# Designing a nanobody against a HicB family antitoxin

The target is a HicB family antitoxin from a type II toxin-antitoxin system of the bacterium Rhizorhabdus; the chain shown may be one domain of it. In such systems, the antitoxin keeps a partner toxin in check.

Target sequence: MGIYLKGLELYPARVHCEGGLYQADFIDIPHCRAYGTSAIEAEFAAAEALQQHAQMLGRYGRHLPLPSIPAREHRLPDSYVAFIPAPAV

The binder is a nanobody, a single antibody domain that meets its target mainly through three loops, CDR1, CDR2 and CDR3.

Starting binder sequence: QVQLVESGGALVQPGGSLRLSCAASGFTGPPYTIRWYRQAPGKEREWVAGMLVVIGSTSYEDSVKGRFTISRDDARNTVYLQMNSLKPEDTAVYYCNVFSGQYYWGQGTQVTVSS

Predicted complex (target, then binder):
């Protein structure tokens, strides 16, 4: 059972900064990542990347994996977890 | 053919207010994200505000928080940026950006804040 907002599942993405560039990596979706010049821009880019990934899967009759419920403490320094809503169906 | 057309840019005095509009046409469904960017002469384009449409969440670049508000009117297919307490450093061409399956850009509208 995942975390929901307005009936949408939320996908956790770890956001971190390396060399002035923010990167968001989806915990449950290998190779789905996004970038931004700020943490918030990386989160928006992650939402867009998630939609693109879902659209790609849909072309082949597949769906996003179920999101995990990560431990609230993600103990990597200089990072945090953002919760990105699944695209509306 | 999809189009985004910004309008509402003007010359205003510091402390003034302006509302930018971005009229969208040709889309077959609601946008997924909406963003405003700005670009001052000689500078790189920078993100200003964004909306994740499905849940209505909004976010703002630190220098505009509390002064700018992004919104949209679904019935008119129009996105707005309300800009209050304008400062000379807000002077830029403002661009509307929409993601709906792919990215779309408007042509920009000039905002000039000068005493």

Residue numbers simply count along each chain, so the binder's do not follow an antibody numbering scheme. Nothing here has been measured: structures and binding outcomes alike are computed.

The site centers on a target helix running from I40 to Q55. It offers apolar side chains (I40, F44, A47), two acids (E41, E48) and several glutamines (Q51, Q52, Q55). Beside it lies a mostly apolar edge formed by L5, L8, P85 and A88, with K6 close by. In the starting model, CDR1 and CDR3 of the binder cover the helix around E48, while CDR2 reaches across F44 to the P85 edge.

## 1. R35K, V54K and F99A

Three binder residues change together. R35, in CDR1, forms a salt bridge with target E48. V54, in CDR2, sits against L8, P85 and A88. F99, in CDR3, lies over E48, Q51 and Q52.

Predicted binding is much weaker, so the starting design remains the best design so far. The model finds no reliable placement for this variant, which leaves no new contacts to read. One plausible factor is V54K, which puts a charge where the target surface is apolar, but the trial cannot separate the three substitutions.

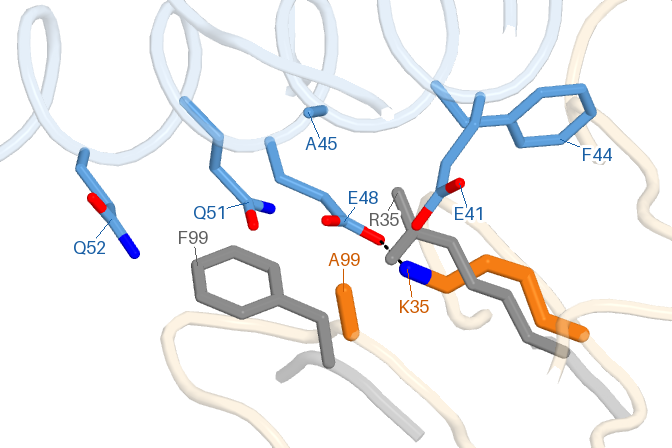
R35K and F99A on the binder, with target residues E41, F44, A45, E48, Q51 and Q52; the old side chains are gray, the new ones orange and the target's residues blue. Throughout, dashed lines are the polar contacts of just the one model drawn; the text follows the consensus of the predictions, so the two can differ.

## 2. Y103L

Y103, in CDR3, hydrogen-bonds to target E48 and rests against it. This single substitution replaces a polar aromatic side chain with an aliphatic one.

Predicted binding is essentially unchanged, and the substitution is not carried forward. L103 has only marginal contact with E48 and cannot replace the side-chain hydrogen bond. Elsewhere, binder R35 now touches F44 while S59 leaves it. The hydrogen bond from Y103 therefore seems to contribute little on its own in this background.

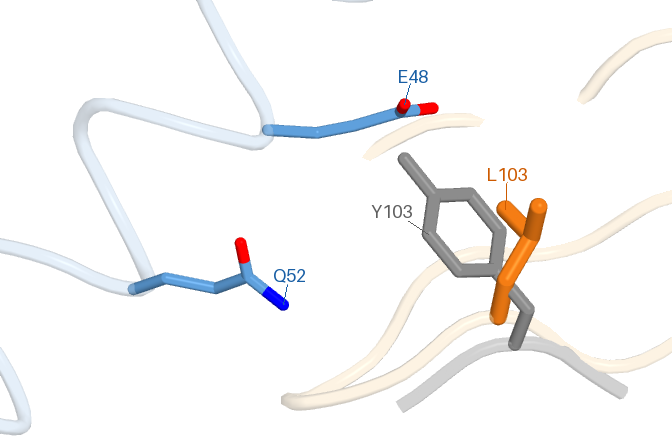
Y103L on the binder, with target residues E48 and Q52.

## 3. G56D, S100N and G101L

G56, in CDR2, and S100, in CDR3, have no steady contact with the target. G101, next along CDR3, only brushes Q51 and Q55. The three substitutions add an acid, an amide and a leucine.

This variant outperforms its parent in silico and becomes the best design so far, carrying all three changes. N100 hydrogen-bonds to target Q51. L101 packs against Q51 and Q55, while its backbone hydrogen-bonds to Q51 and Q52. D56 still touches nothing steadily. R35 gains a salt bridge with E41, though L52 and S59 lose contact with F44. The fuller CDR3 contact probably helps, but the gain belongs to the set.

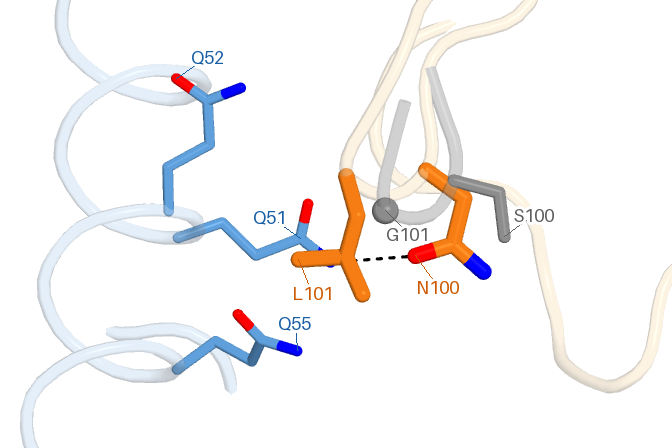
S100N and G101L on the binder, with target residues Q51, Q52 and Q55.

## 4. Y32V

Y32, in CDR1, packs against target A47, E48, Q51 and P87, and its side chain hydrogen-bonds to the backbone of P85. Valine is smaller and has no polar group in its side chain.

The substitution is computed to be favorable, and V32 is carried forward. It keeps the contacts with A47, E48 and Q51 but gives up P87 and the hydrogen bond. A list of contacts alone would not foretell this gain; perhaps a compact apolar side chain suits the spot beside A47 better than a large, partly polar one.

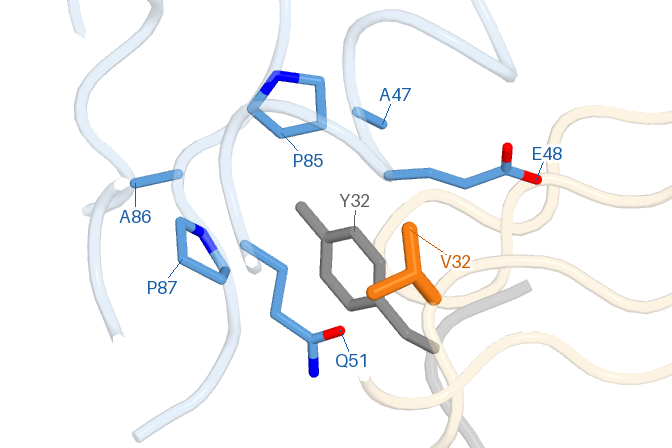
Y32V on the binder, with target residues A47, E48, Q51, P85, A86 and P87.

## 5. N100K, L101G and Y103R

All three positions are in CDR3. N100 hydrogen-bonds to target Q51; L101 packs on Q51 and Q55 and makes backbone hydrogen bonds to Q51 and Q52; Y103 hydrogen-bonds to E48 and packs on it.

Predicted binding is reduced, and the best design so far stays as it was. R103 does form a salt bridge with E48, and S59 regains F44. Against that, K100 has only slight contact with Q51, and G101 keeps the backbone hydrogen bonds without any side-chain packing. The added salt bridge evidently does not make up for the whole set of changes, and the lost leucine side chain may be part of the cost.

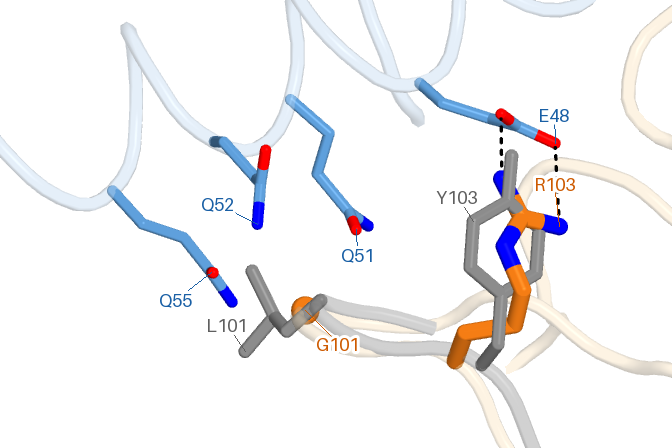
L101G and Y103R on the binder, with target residues E48, Q51, Q52 and Q55.

## 6. R35Y, G50V and L101P

R35 now packs on target E41 and forms salt bridges with both E41 and E48. G50, in CDR2, lies at the fringe of F44. L101 makes the side-chain and backbone contacts described above.

The combination is computed to be strongly unfavorable and is dropped. No dependable bound arrangement emerges, so individual contacts cannot be compared. R35Y removes a positive charge that faces two acids, a likely contributor, though the other two substitutions could matter as much.

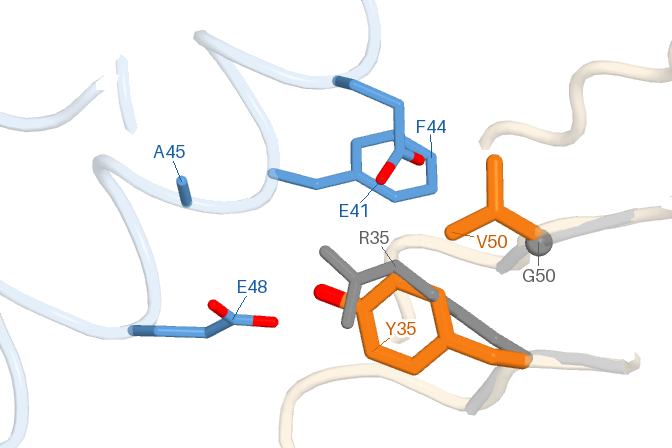
R35Y and G50V, with the variant laid onto the earlier design's pose, and target residues E41, F44, A45 and E48.

## 7. F99E, N100F and Y103T

These are again CDR3 substitutions. F99 packs on target E48 and Q52, N100 hydrogen-bonds to Q51, and Y103 both hydrogen-bonds to E48 and packs on it.

The variant underperforms in silico by a wide margin, and none of its changes is kept. The model gives no trustworthy position for the new side chains. F99E would bring a negative charge toward the acid E48, a reasonable suspect for repulsion, but three simultaneous changes prevent a firm assignment.

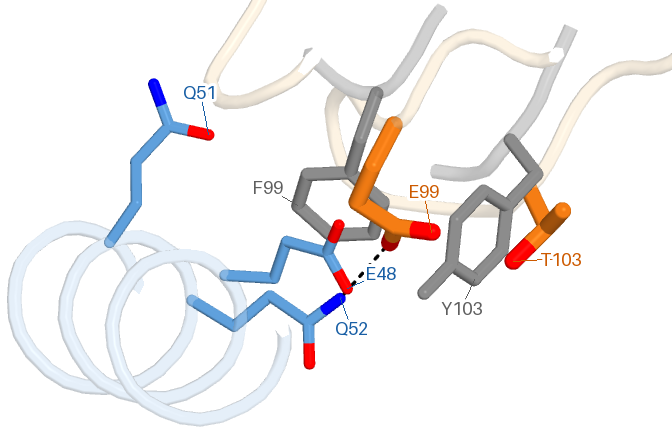
F99E and Y103T on the binder, with target residues E48, Q51 and Q52.

## 8. F99H

Here F99 changes alone. Its phenyl ring, packed on target E48 and Q52, becomes the smaller, more polar ring of histidine.

Predicted binding is weaker, and F99 stays. H99 still packs on E48 and Q52, so the listed contacts do not explain the loss. The greater polarity of histidine may make this packing less favorable.

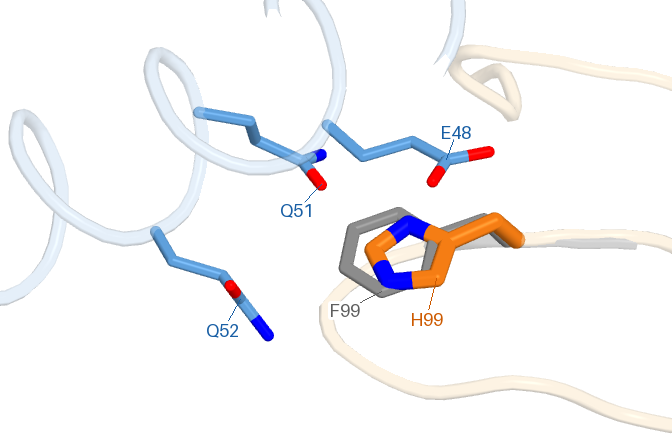
F99H on the binder, with target residues E48, Q51 and Q52.

## 9. G50W, M51W and L101H

G50 and M51, neighbors in CDR2, both lie at the margin of target F44. L101 contributes packing on Q51 and Q55 plus its backbone hydrogen bonds to Q51 and Q52.

Predicted binding falls sharply, and the best design so far is unchanged. The modelled complex is too uncertain to show what the new residues touch. Two tryptophans add a great deal of bulk near F44, which may be hard to accommodate, but L101H changes the CDR3 contact at the same time.

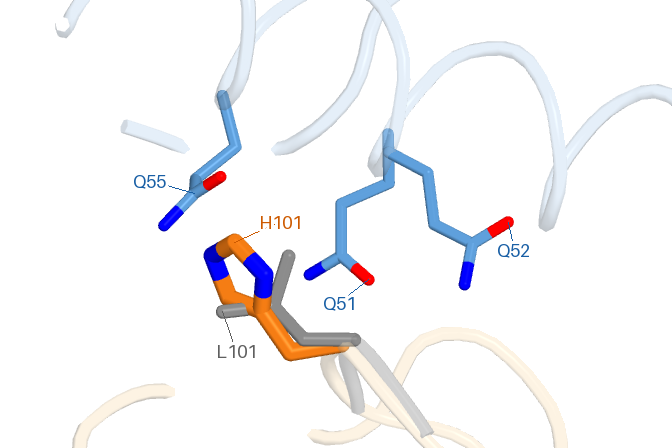
L101H, with the variant laid onto the earlier design's pose, and target residues Q51, Q52 and Q55.

## 10. R35Q

R35 is tested alone. It packs on target E41 and forms salt bridges with E41 and E48. Glutamine is polar but uncharged.

The single substitution is computed to be highly unfavorable, so R35 is retained. No confident complex is predicted. The likeliest reason is the loss of the positive charge between two acids, since glutamine cannot form a salt bridge.

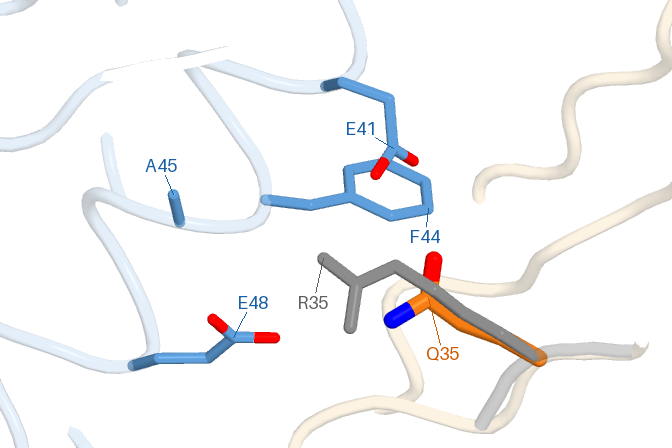
R35Q, with the variant laid onto the earlier design's pose, and target residues E41, F44, A45 and E48.

## 11. V54A and S59A

Both positions are in CDR2. V54 packs on target L8 and P85, and S59 packs on I40. Each becomes alanine.

Predicted binding is improved, and both alanines enter the best design so far. A54 keeps P85 but loses L8; A59 keeps I40. L52 also gains contact with A47. Small apolar side chains appear to suit this surface, although the pair was tested together and neither can claim the gain.

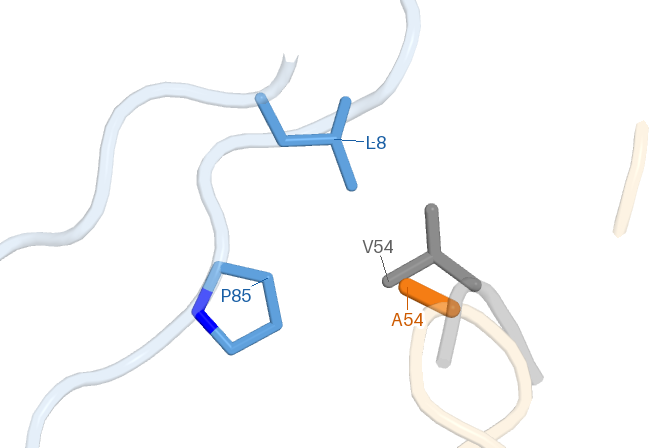
V54A on the binder, with target residues L8 and P85.

## 12. R35H, T58V and Y103I

R35 forms salt bridges with target E41 and E48. T58, in CDR2, grazes F44. Y103 hydrogen-bonds to E48 and packs on it.

Predicted binding is far weaker, and all three substitutions are discarded. H35 touches F44 and hydrogen-bonds to E48, but both salt bridges are gone. V58 and I103 make no steady contact. The framework residue W47 loses a hydrogen bond to E41, while I55 gains a backbone hydrogen bond to K6. Losing arginine's charge pairing is the likeliest major cost, though not an isolated one.

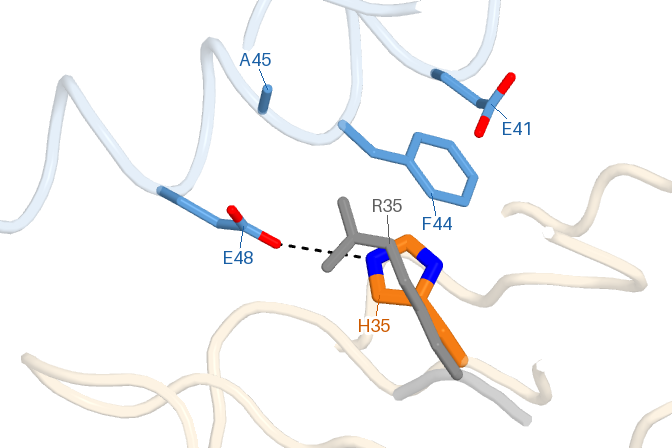
R35H on the binder, with target residues E41, F44, A45 and E48.

## 13. V32P and F99P

V32, in CDR1, packs on target A47, E48 and Q51. F99, in CDR3, packs on E48 and Q52. Both become proline.

The pair is predicted to bind much less well, and neither proline is kept. The bound pose cannot be modelled with confidence. Proline restricts the backbone, which may disturb both loops, and F99P also removes an aromatic ring; the trial does not say which matters more.

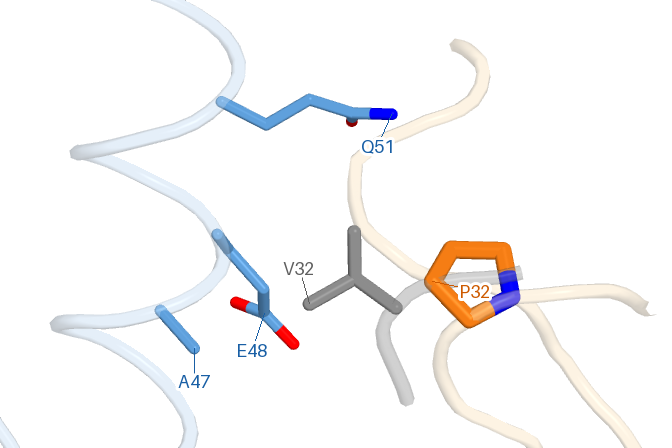
V32P, with the variant laid onto the earlier design's pose, and target residues A47, E48 and Q51.

## 14. G29S, L52I and A59S

G29, in CDR1, has no steady target contact. L52, in CDR2, packs on target F44, A47 and P85, and A59 packs on I40.

Predicted binding is about the same, so the parent is kept. I52 preserves all of L52's contacts, S59 adds F44 to I40, and S29 remains without steady contact. R35 also reaches F44, and W47 reaches I40. These extra contacts bring no clear benefit. Isoleucine's similar size and apolar character fit the close match at position 52.

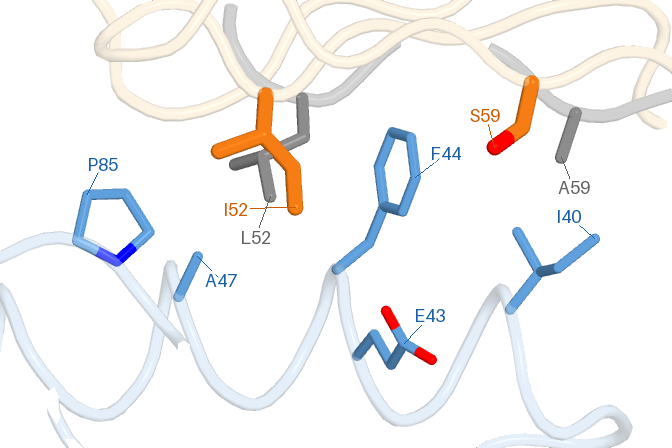
L52I and A59S on the binder, with target residues I40, E43, F44, A47 and P85.

## 15. L101I

L101 packs on target Q51 and Q55, with backbone hydrogen bonds to Q51 and Q52. Isoleucine has the same size but a different branching pattern.

In silico, the two are nearly indistinguishable, and L101 stays. I101 reproduces every listed contact, which suggests that the position accepts either of these aliphatic shapes.

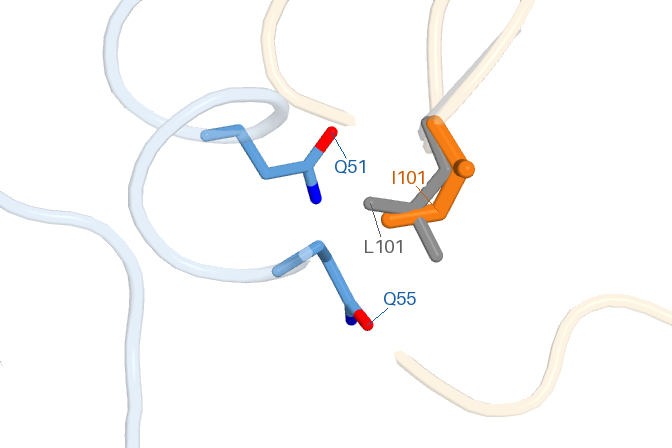
L101I on the binder, with target residues Q51 and Q55.

## 16. P30V, L52D and F99Y

P30, in CDR1, packs on target A88. L52 packs on F44, A47 and P85, and F99 packs on E48 and Q52.

Predicted binding is drastically reduced, and the set is rejected. No reliable pose supports a contact comparison. L52D would place a charge against an apolar patch, a plausible major problem, but the effects of P30V and F99Y remain unresolved.

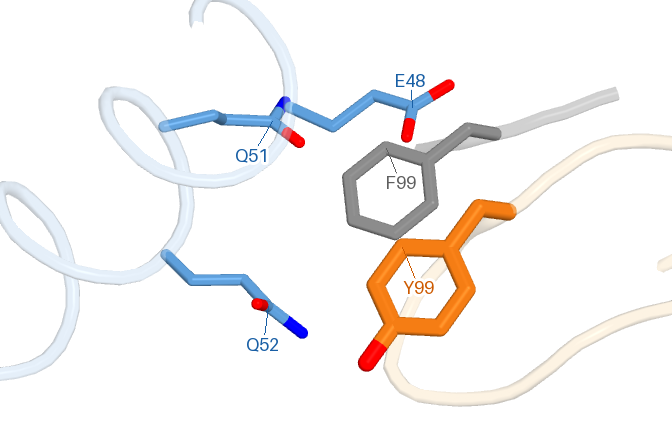
F99Y, with the variant laid onto the earlier design's pose, and target residues E48, Q51 and Q52.

## The best design overall

The best design is the one reached in trial 11. It differs from the start by Y32V, V54A, G56D, S59A, S100N and G101L, and its predicted binding is far stronger.

Final binder sequence: QVQLVESGGALVQPGGSLRLSCAASGFTGPPVTIRWYRQAPGKEREWVAGMLVAIDSTAYEDSVKGRFTISRDDARNTVYLQMNSLKPEDTAVYYCNVFNLQYYWGQGTQVTVSS

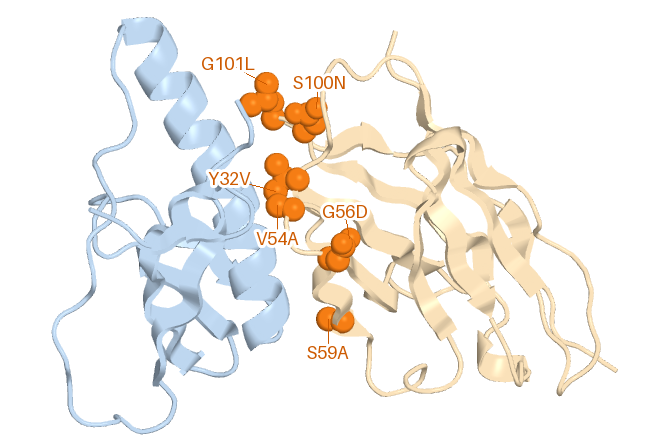
The whole final complex, with the target pale blue, the binder pale orange, and the side chains that differ from the start shown as orange spheres.

## What this target wants from a binder

The predictions favor a positive charge facing target E41 and E48. Binder R35 fills that role, and glutamine alone fails badly there. Lysine, tyrosine and histidine also appear in much weaker variants, but always with other changes, so lysine in particular is not settled.

Over the helix near E48 and Q52, the predictions favor phenylalanine at position 99: histidine alone is worse, and no combination that replaces F99 does well. Position 101 favors leucine or isoleucine against Q51 and Q55; glycine, proline and histidine appear there only in poorer combinations. N100 adds a hydrogen bond to Q51, though its own value is not isolated. Y103 seems less critical, since leucine alone was nearly neutral in an earlier background.

Along the apolar surface, compact side chains do well. Valine at position 32 is favored over tyrosine, and alanines at 54 and 59 improve the prediction as a pair. Position 52 suits leucine, with isoleucine apparently tolerated, against F44, A47 and P85.

The main cautions are to avoid losing the charge at R35, to avoid placing charges against the apolar patch, and to be wary of bulk near F44 or proline in the contact loops. Apart from the loss of charge at R35, these warnings rest on combined substitutions and would merit single-change tests. Finally, more contacts do not guarantee stronger predicted binding: Y32V improves the prediction while giving some up.